User: The target is the acyl carrier protein AcpXL from Rhodobacterales: MSDSVKDSIEDRVVAILAEQALLDPSEIRRDASPADLGVDSLGLVEVVFALEEAFDIQIPFNANDPAQKDAARPDFDISTVDSLVQAVKALVAAREQL
The starting binder is an antibody Fv: VH: EVQLVESGGGLVKPGGSLKLSCTASGFTFSEYFMSWVRQTPEKRLEWVAFIDPNNRIKYYPDTVKGRFTISRDNAENTLYLQMSSLKSEDTAIYYCARLPRPGLDYWGLGTTLTVSS VL: DIQMTQSPSSLSASLGGRVTITCKASQDIKNFLAWYQHKPGKGPRLLIHYASTLQPGIPSRFSGSGSGRDYSFSISNLEPEDVATYYCLQNLQLLSFGAGTKLELK
How does it sit on the target?

Reply: The structures and all effects on binding described here come from computational prediction, not laboratory tests. H: and L: mark the binder's heavy and light chains, each numbered sequentially, and target residues have no prefix.

The heavy chain covers a hydrophobic helical face, with H:F33 on L42, V45 and E46, H:L99 and H:Y59 on L42, and H:R56 and H:I57 on F49. Salt bridges join H:R101 to E46 and L:K30 to D36. L:F32 lies against G38, V39 and D40, while the backbones of L:L92 and L:L94 hydrogen-bond to S41.

User: Could H:L104F/L:Q93P boost binding over this baseline?

Reply: No, it is predicted to reduce binding. H:L104 has no stable target contact, and L:Q93 only grazes S41 and A67. Proline may distort the neighbouring backbone that holds S41, but the variant cannot be placed reliably.

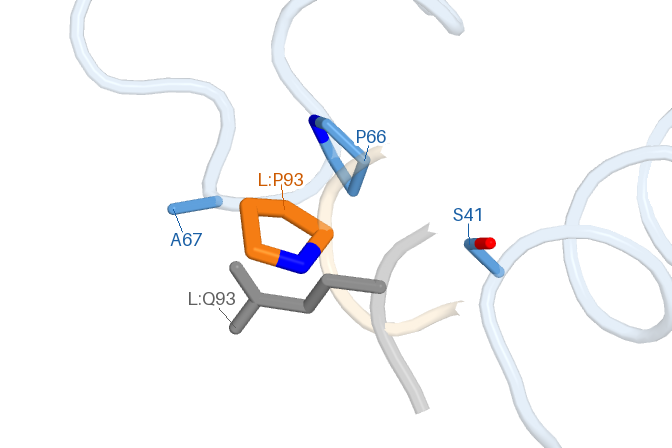
L:Q93P near S41, P66 and A67, with the old side chain gray, the new one orange and target residues blue. Throughout, dashed lines are the polar contacts of just the one model drawn; the text counts only contacts that most of the models share.

User: Does H:R101Q/L:N91I/L:L92S reduce affinity?

Reply: Yes, predicted affinity decreases. H:R101 touches Q20 and D40 and forms a salt bridge with E46, which neutral glutamine cannot make. L:N91 and L:L92 sit by D40 and S41 respectively. With no dependable model of the new complex, any of the changes could be responsible.

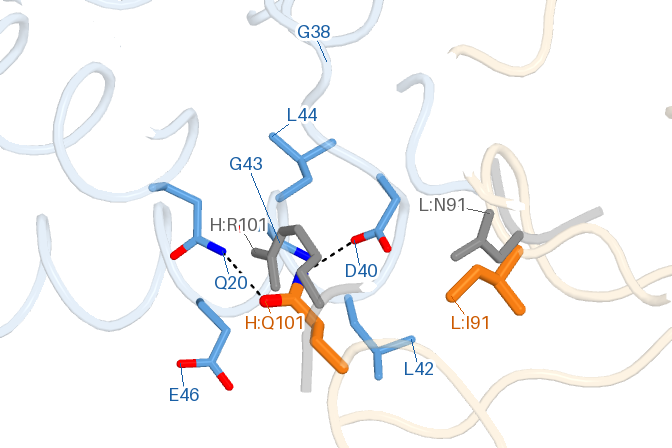
H:R101Q and L:N91I among Q20, D40, L42 and E46.

User: Predict the effect of H:F33M/H:D52W on complex formation.

Reply: It is predicted to be disfavoured. Methionine replaces the ring covering L42, V45 and E46, while tryptophan adds bulk where H:D52 just reaches F49. Either might spoil the fit against the helix, though the new arrangement is uncertain.

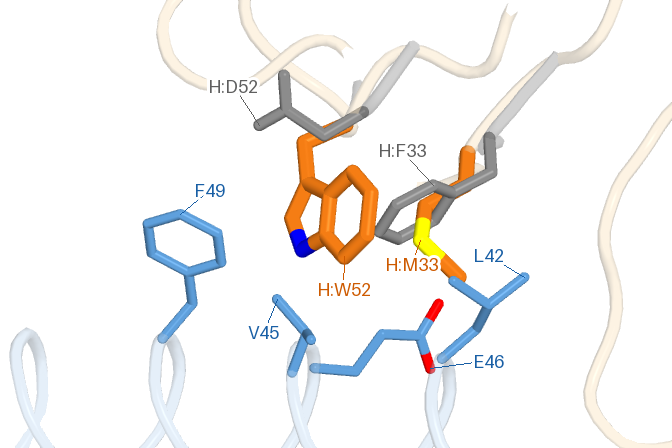
H:F33M and H:D52W beside L42, V45, E46 and F49.

User: Does H:Y59P/L:L94A weaken or strengthen binding?

Reply: It weakens predicted binding, and no trustworthy placement emerges. H:Y59 rests on L42, A63 and N64 and hydrogen-bonds to the A63 backbone, and proline has neither its aromatic ring nor its hydroxyl. L:L94 holds S41 through its backbone, which alanine could in principle still do.

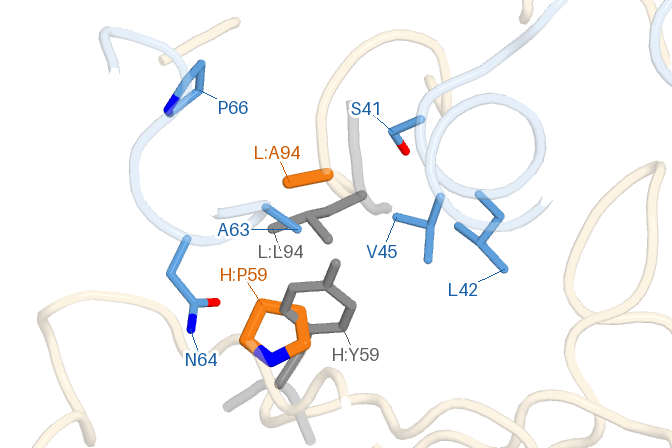
H:Y59P and L:L94A with S41, L42, A63 and N64.

User: In your view, does H:I57V/L:F32Q push affinity up or down?

Reply: Up, by prediction, so this variant becomes the baseline. In CDR-H2, isoleucine touches F49 and A63, whereas the smaller valine nestles against hydrophobic V45, F49 and F61. L:Q32 only skims G38 and D40, giving up the ring's packing.

The binder also shifts. L:L92 gains packing with G38 and D40, and L:Q93 with A35, while H:Y59 loses L42 and its bond to A63, and H:R101 leaves Q20. The benefit may come from this reseating as a whole.

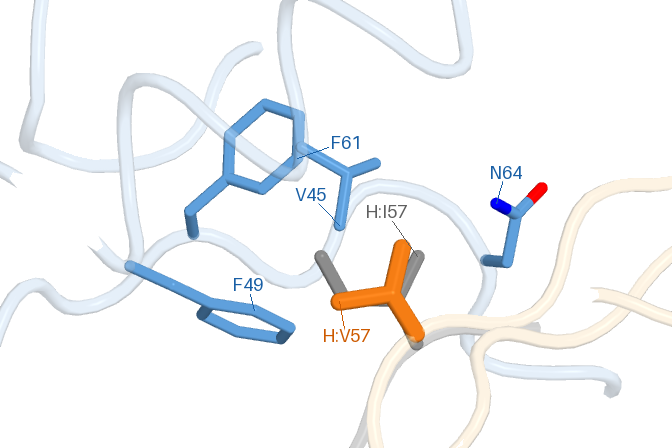
H:I57V near V45, F49 and F61, with the old binder laid onto the new pose.

User: Consider H:R101H/L:Q93D. Does it raise, lower or preserve binding?

Reply: It raises modelled binding, and both changes enter the baseline. In CDR-H3, arginine's salt bridges to D40 and E46 become histidine hydrogen bonds, with the ring against L42 and E46. L:D93 gives up A35 and just brushes S41. A compact polar ring may suit this boundary between acidic and hydrophobic surface, though the two effects cannot be separated.

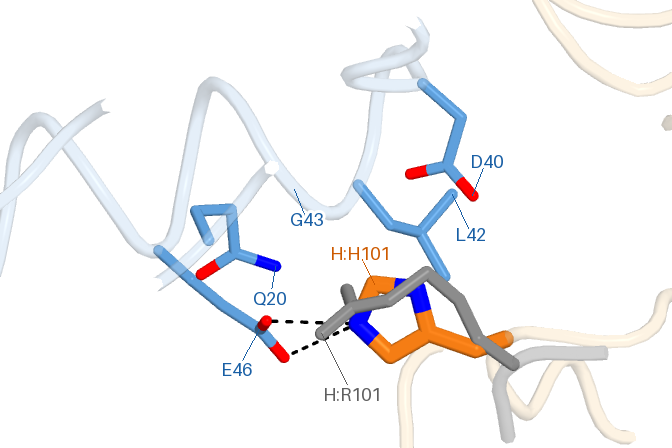
H:R101H beside D40, L42 and E46.

User: Could H:N54Y/L:L94P boost binding?

Reply: No, binding is expected to fall sharply. H:Y54 lies against F49, which asparagine hardly reaches, but L:P94 loses the backbone hydrogen bond to S41, and H:H101 loses its hold on E46. Proline has no backbone NH to donate, which plausibly contributes.

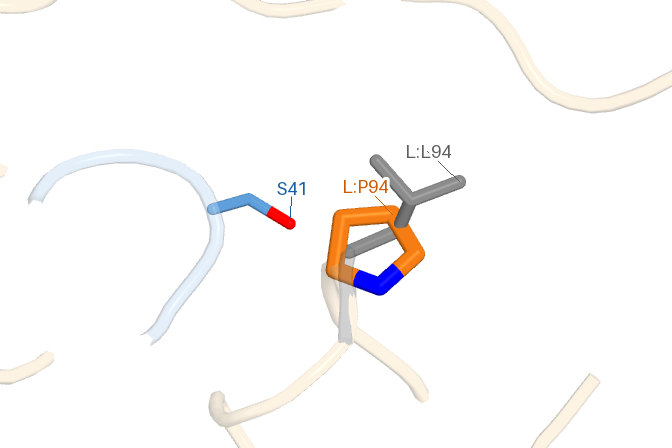
L:L94P next to S41.

User: Does H:D52S/H:Y59H reduce affinity?

Reply: Yes, computed affinity drops steeply. In the baseline, H:D52 leans on F49 and H:Y59 on V45. Both replacements are smaller and may leave the helix poorly covered, but the new contacts cannot be modelled with confidence.

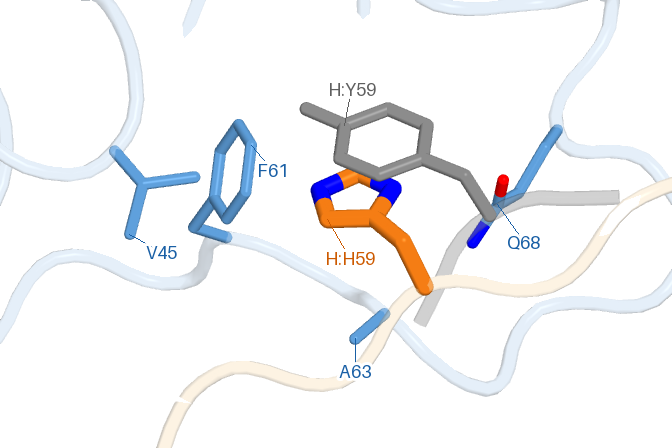
H:Y59H near V45, F61 and A63.

User: Predict how H:N54K/H:P100T/L:Q32Y affects complex formation.

Reply: It is predicted to be favoured, making this the new baseline. Where glutamine only skims the target, L:Y32 in CDR-L1 covers G38 and D40 and hydrogen-bonds to the G38 backbone. Glycine leaves its backbone accessible, which may suit a flat ring bearing a hydroxyl.

H:K54 adds packing against F49, and H:T100, like proline, scarcely meets L42. Elsewhere, H:H101 moves its packing from E46 to D40, and H:Y59 leaves V45. No single change can take the credit.

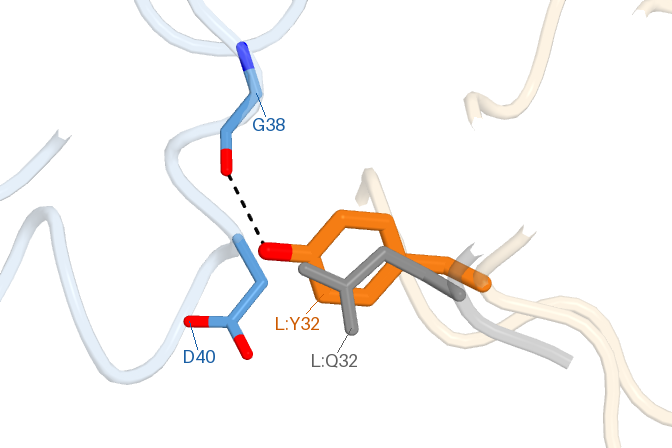
L:Q32Y beside G38 and D40.

User: Does H:L104F/L:L95F weaken or strengthen binding?

Reply: Neither; predicted binding is about steady, so the baseline stays. Neither leucine has a lasting target contact, and of the new rings only L:F95 grazes L42. H:F50 gains contact with V45, while L:K30 loses a hydrogen bond to the D36 backbone.

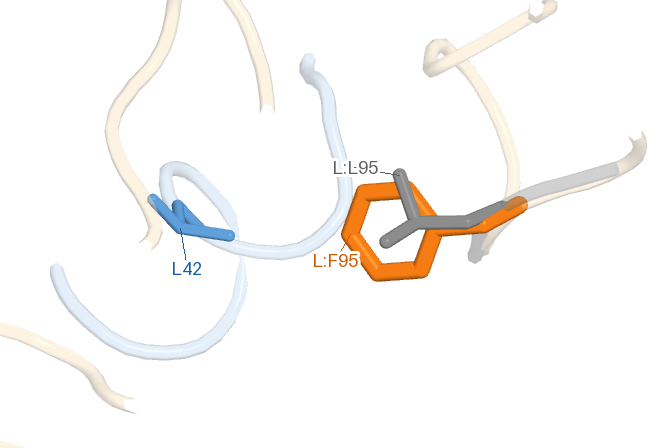
L:L95F near L42.

User: Would you say H:Y59F/H:L99I pushes affinity up or down?

Reply: Down, in the prediction. H:Y59 rests on F61, whereas phenylalanine rests on V45, and H:I99 keeps leucine's contact with L42. The missing hydroxyl or altered branching may matter, but the contacts offer no clear explanation.

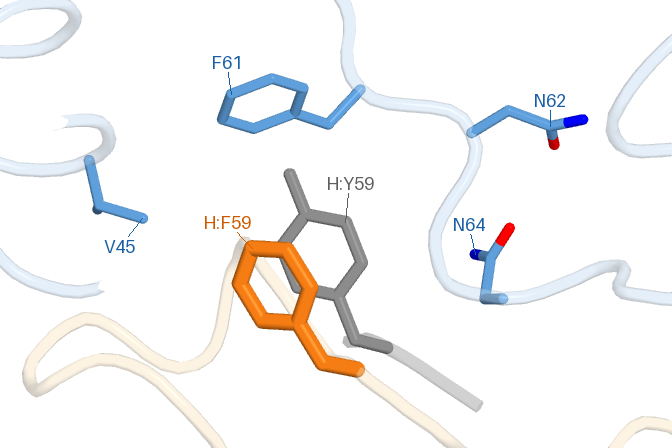
H:Y59F with V45, F61, N62 and N64.

User: Consider H:K58G/H:L99R. Is binding raised, lowered or preserved?

Reply: Modelled binding is lowered. H:K58 touches D65 and makes a backbone hydrogen bond to N62, while glycine only brushes N62 and N64. H:R99 still meets L42, but brings a charge to a hydrophobic spot, which may be costly. H:V57 also loses V45, and L:K30 its bond to D36.

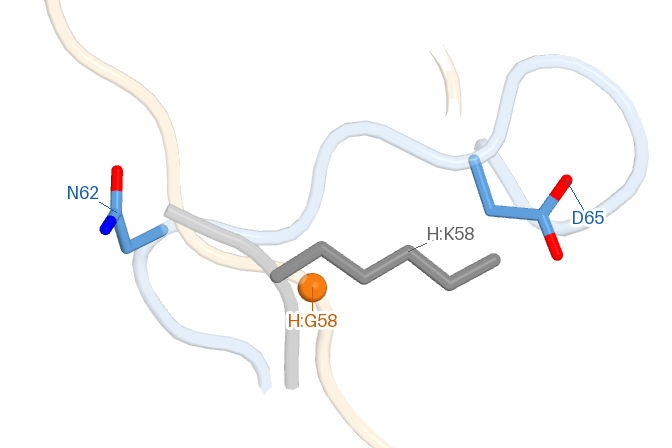
H:K58G beside N62 and D65.

User: Could H:V57I/L:L95F boost binding?

Reply: No, binding is expected to stay about level, and the baseline stands. Isoleucine keeps valine's contacts with V45, F49 and F61 and adds V48, while L:F95 just reaches L42. The hydrophobic patch seems to accept either branched side chain.

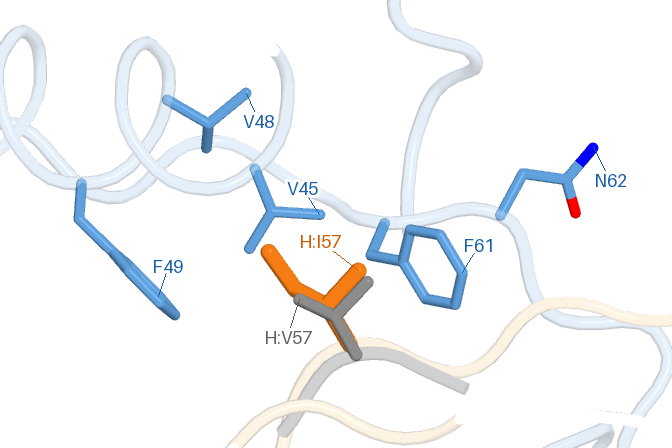
H:V57I among V45, V48, F49 and F61.

User: Does H:K58E/L:Y32K reduce affinity?

Reply: No, predicted affinity is roughly unchanged, and neither change is kept. H:E58 trades N62 and D65 for N64, and H:V57 loses F49. L:K32 gives up tyrosine's hold on G38 but forms a salt bridge with D40, which may offset those losses.

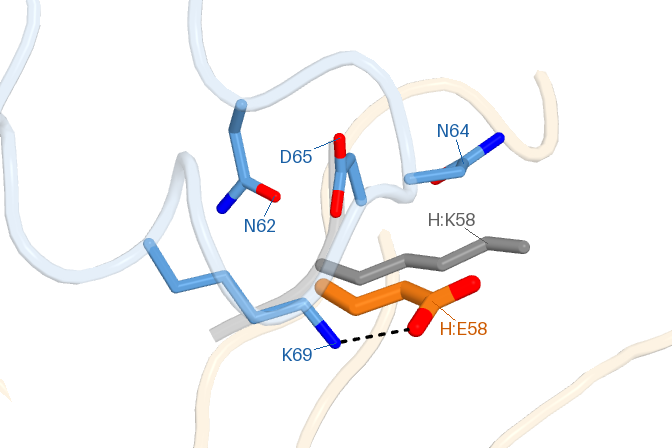
H:K58E near N62, N64, D65 and K69.

User: Predict the effect of H:V57I/H:P102E/L:L95F on complex formation.

Reply: It is predicted to be largely unaffected, so the baseline holds. H:I57 covers V45, F49 and F61 as valine does, and L:F95 again grazes L42. Neither H:P102 nor its replacement engages the target steadily, which may be why adding H:P102E to the earlier pair matters little.

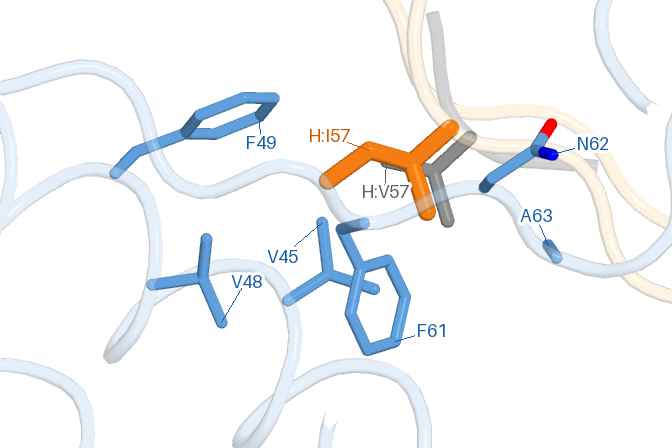
H:V57I with V45, F49, F61 and A63.

User: Does H:H101R/L:L94N weaken or strengthen binding?

Reply: It greatly weakens predicted binding. Arginine swaps histidine's hydrogen bond to D40 for a salt bridge and still touches L42, and L:N94 retains the backbone bond to S41. H:Y59 gains V45, while L:K30 loses its bond to D36. These modest differences do not explain so large a drop.

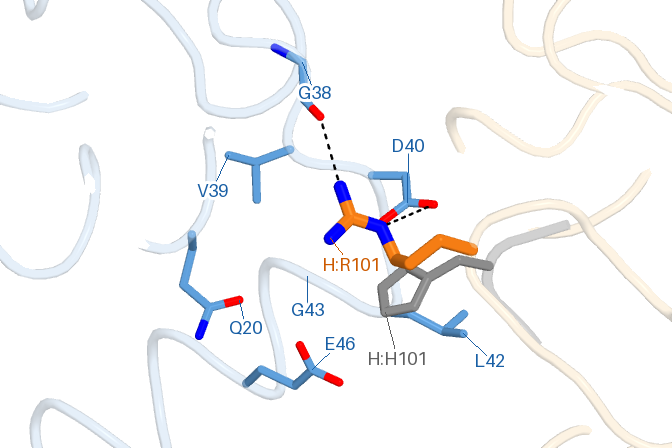
H:H101R among Q20, D40, L42 and E46.

User: Which design comes out best overall?

Reply: The one carrying H:N54K/H:I57V/H:P100T/H:R101H/L:F32Y/L:Q93D, which has a confidently modelled interface and is predicted to bind far better than the start: VH: EVQLVESGGGLVKPGGSLKLSCTASGFTFSEYFMSWVRQTPEKRLEWVAFIDPKNRVKYYPDTVKGRFTISRDNAENTLYLQMSSLKSEDTAIYYCARLTHPGLDYWGLGTTLTVSS VL: DIQMTQSPSSLSASLGGRVTITCKASQDIKNYLAWYQHKPGKGPRLLIHYASTLQPGIPSRFSGSGSGRDYSFSISNLEPEDVATYYCLQNLDLLSFGAGTKLELK

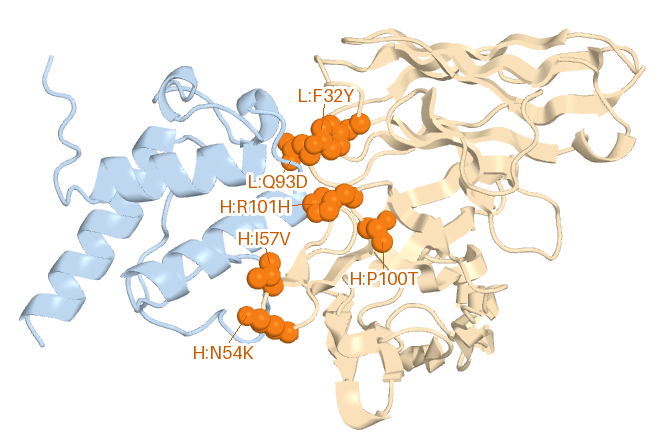
The final complex, with the target pale blue, the binder pale orange and side chains that differ from the start as orange spheres.

User: What does this target want from a binder?

Reply: The predictions favour hydrophobic cover for L42, V45, F49 and F61, supplied by aromatic H:F33 and H:Y59 and aliphatic H:L99 and H:V57, where isoleucine also serves. H:D52, H:K54 and H:R56 surround F49, with H:R56 also pairing with E52.

Around G38 and D40, they favour side chains that both pack and make polar bonds, namely H:H101 and L:Y32, with lysine a possible alternative to that tyrosine. Bonds involving backbone complete the interface, from L:L92 and L:L94 to S41, H:K58 to N62, and L:K30 to D36.

They disfavour variants that put proline in CDR-L3 or replace H:D52, H:Y59, H:L99 or L:L94, although these changes always come with others, so individual blame is an inference. Extra bulk at H:L104 or L:L95, which sit off the contact surface, brings no predicted gain.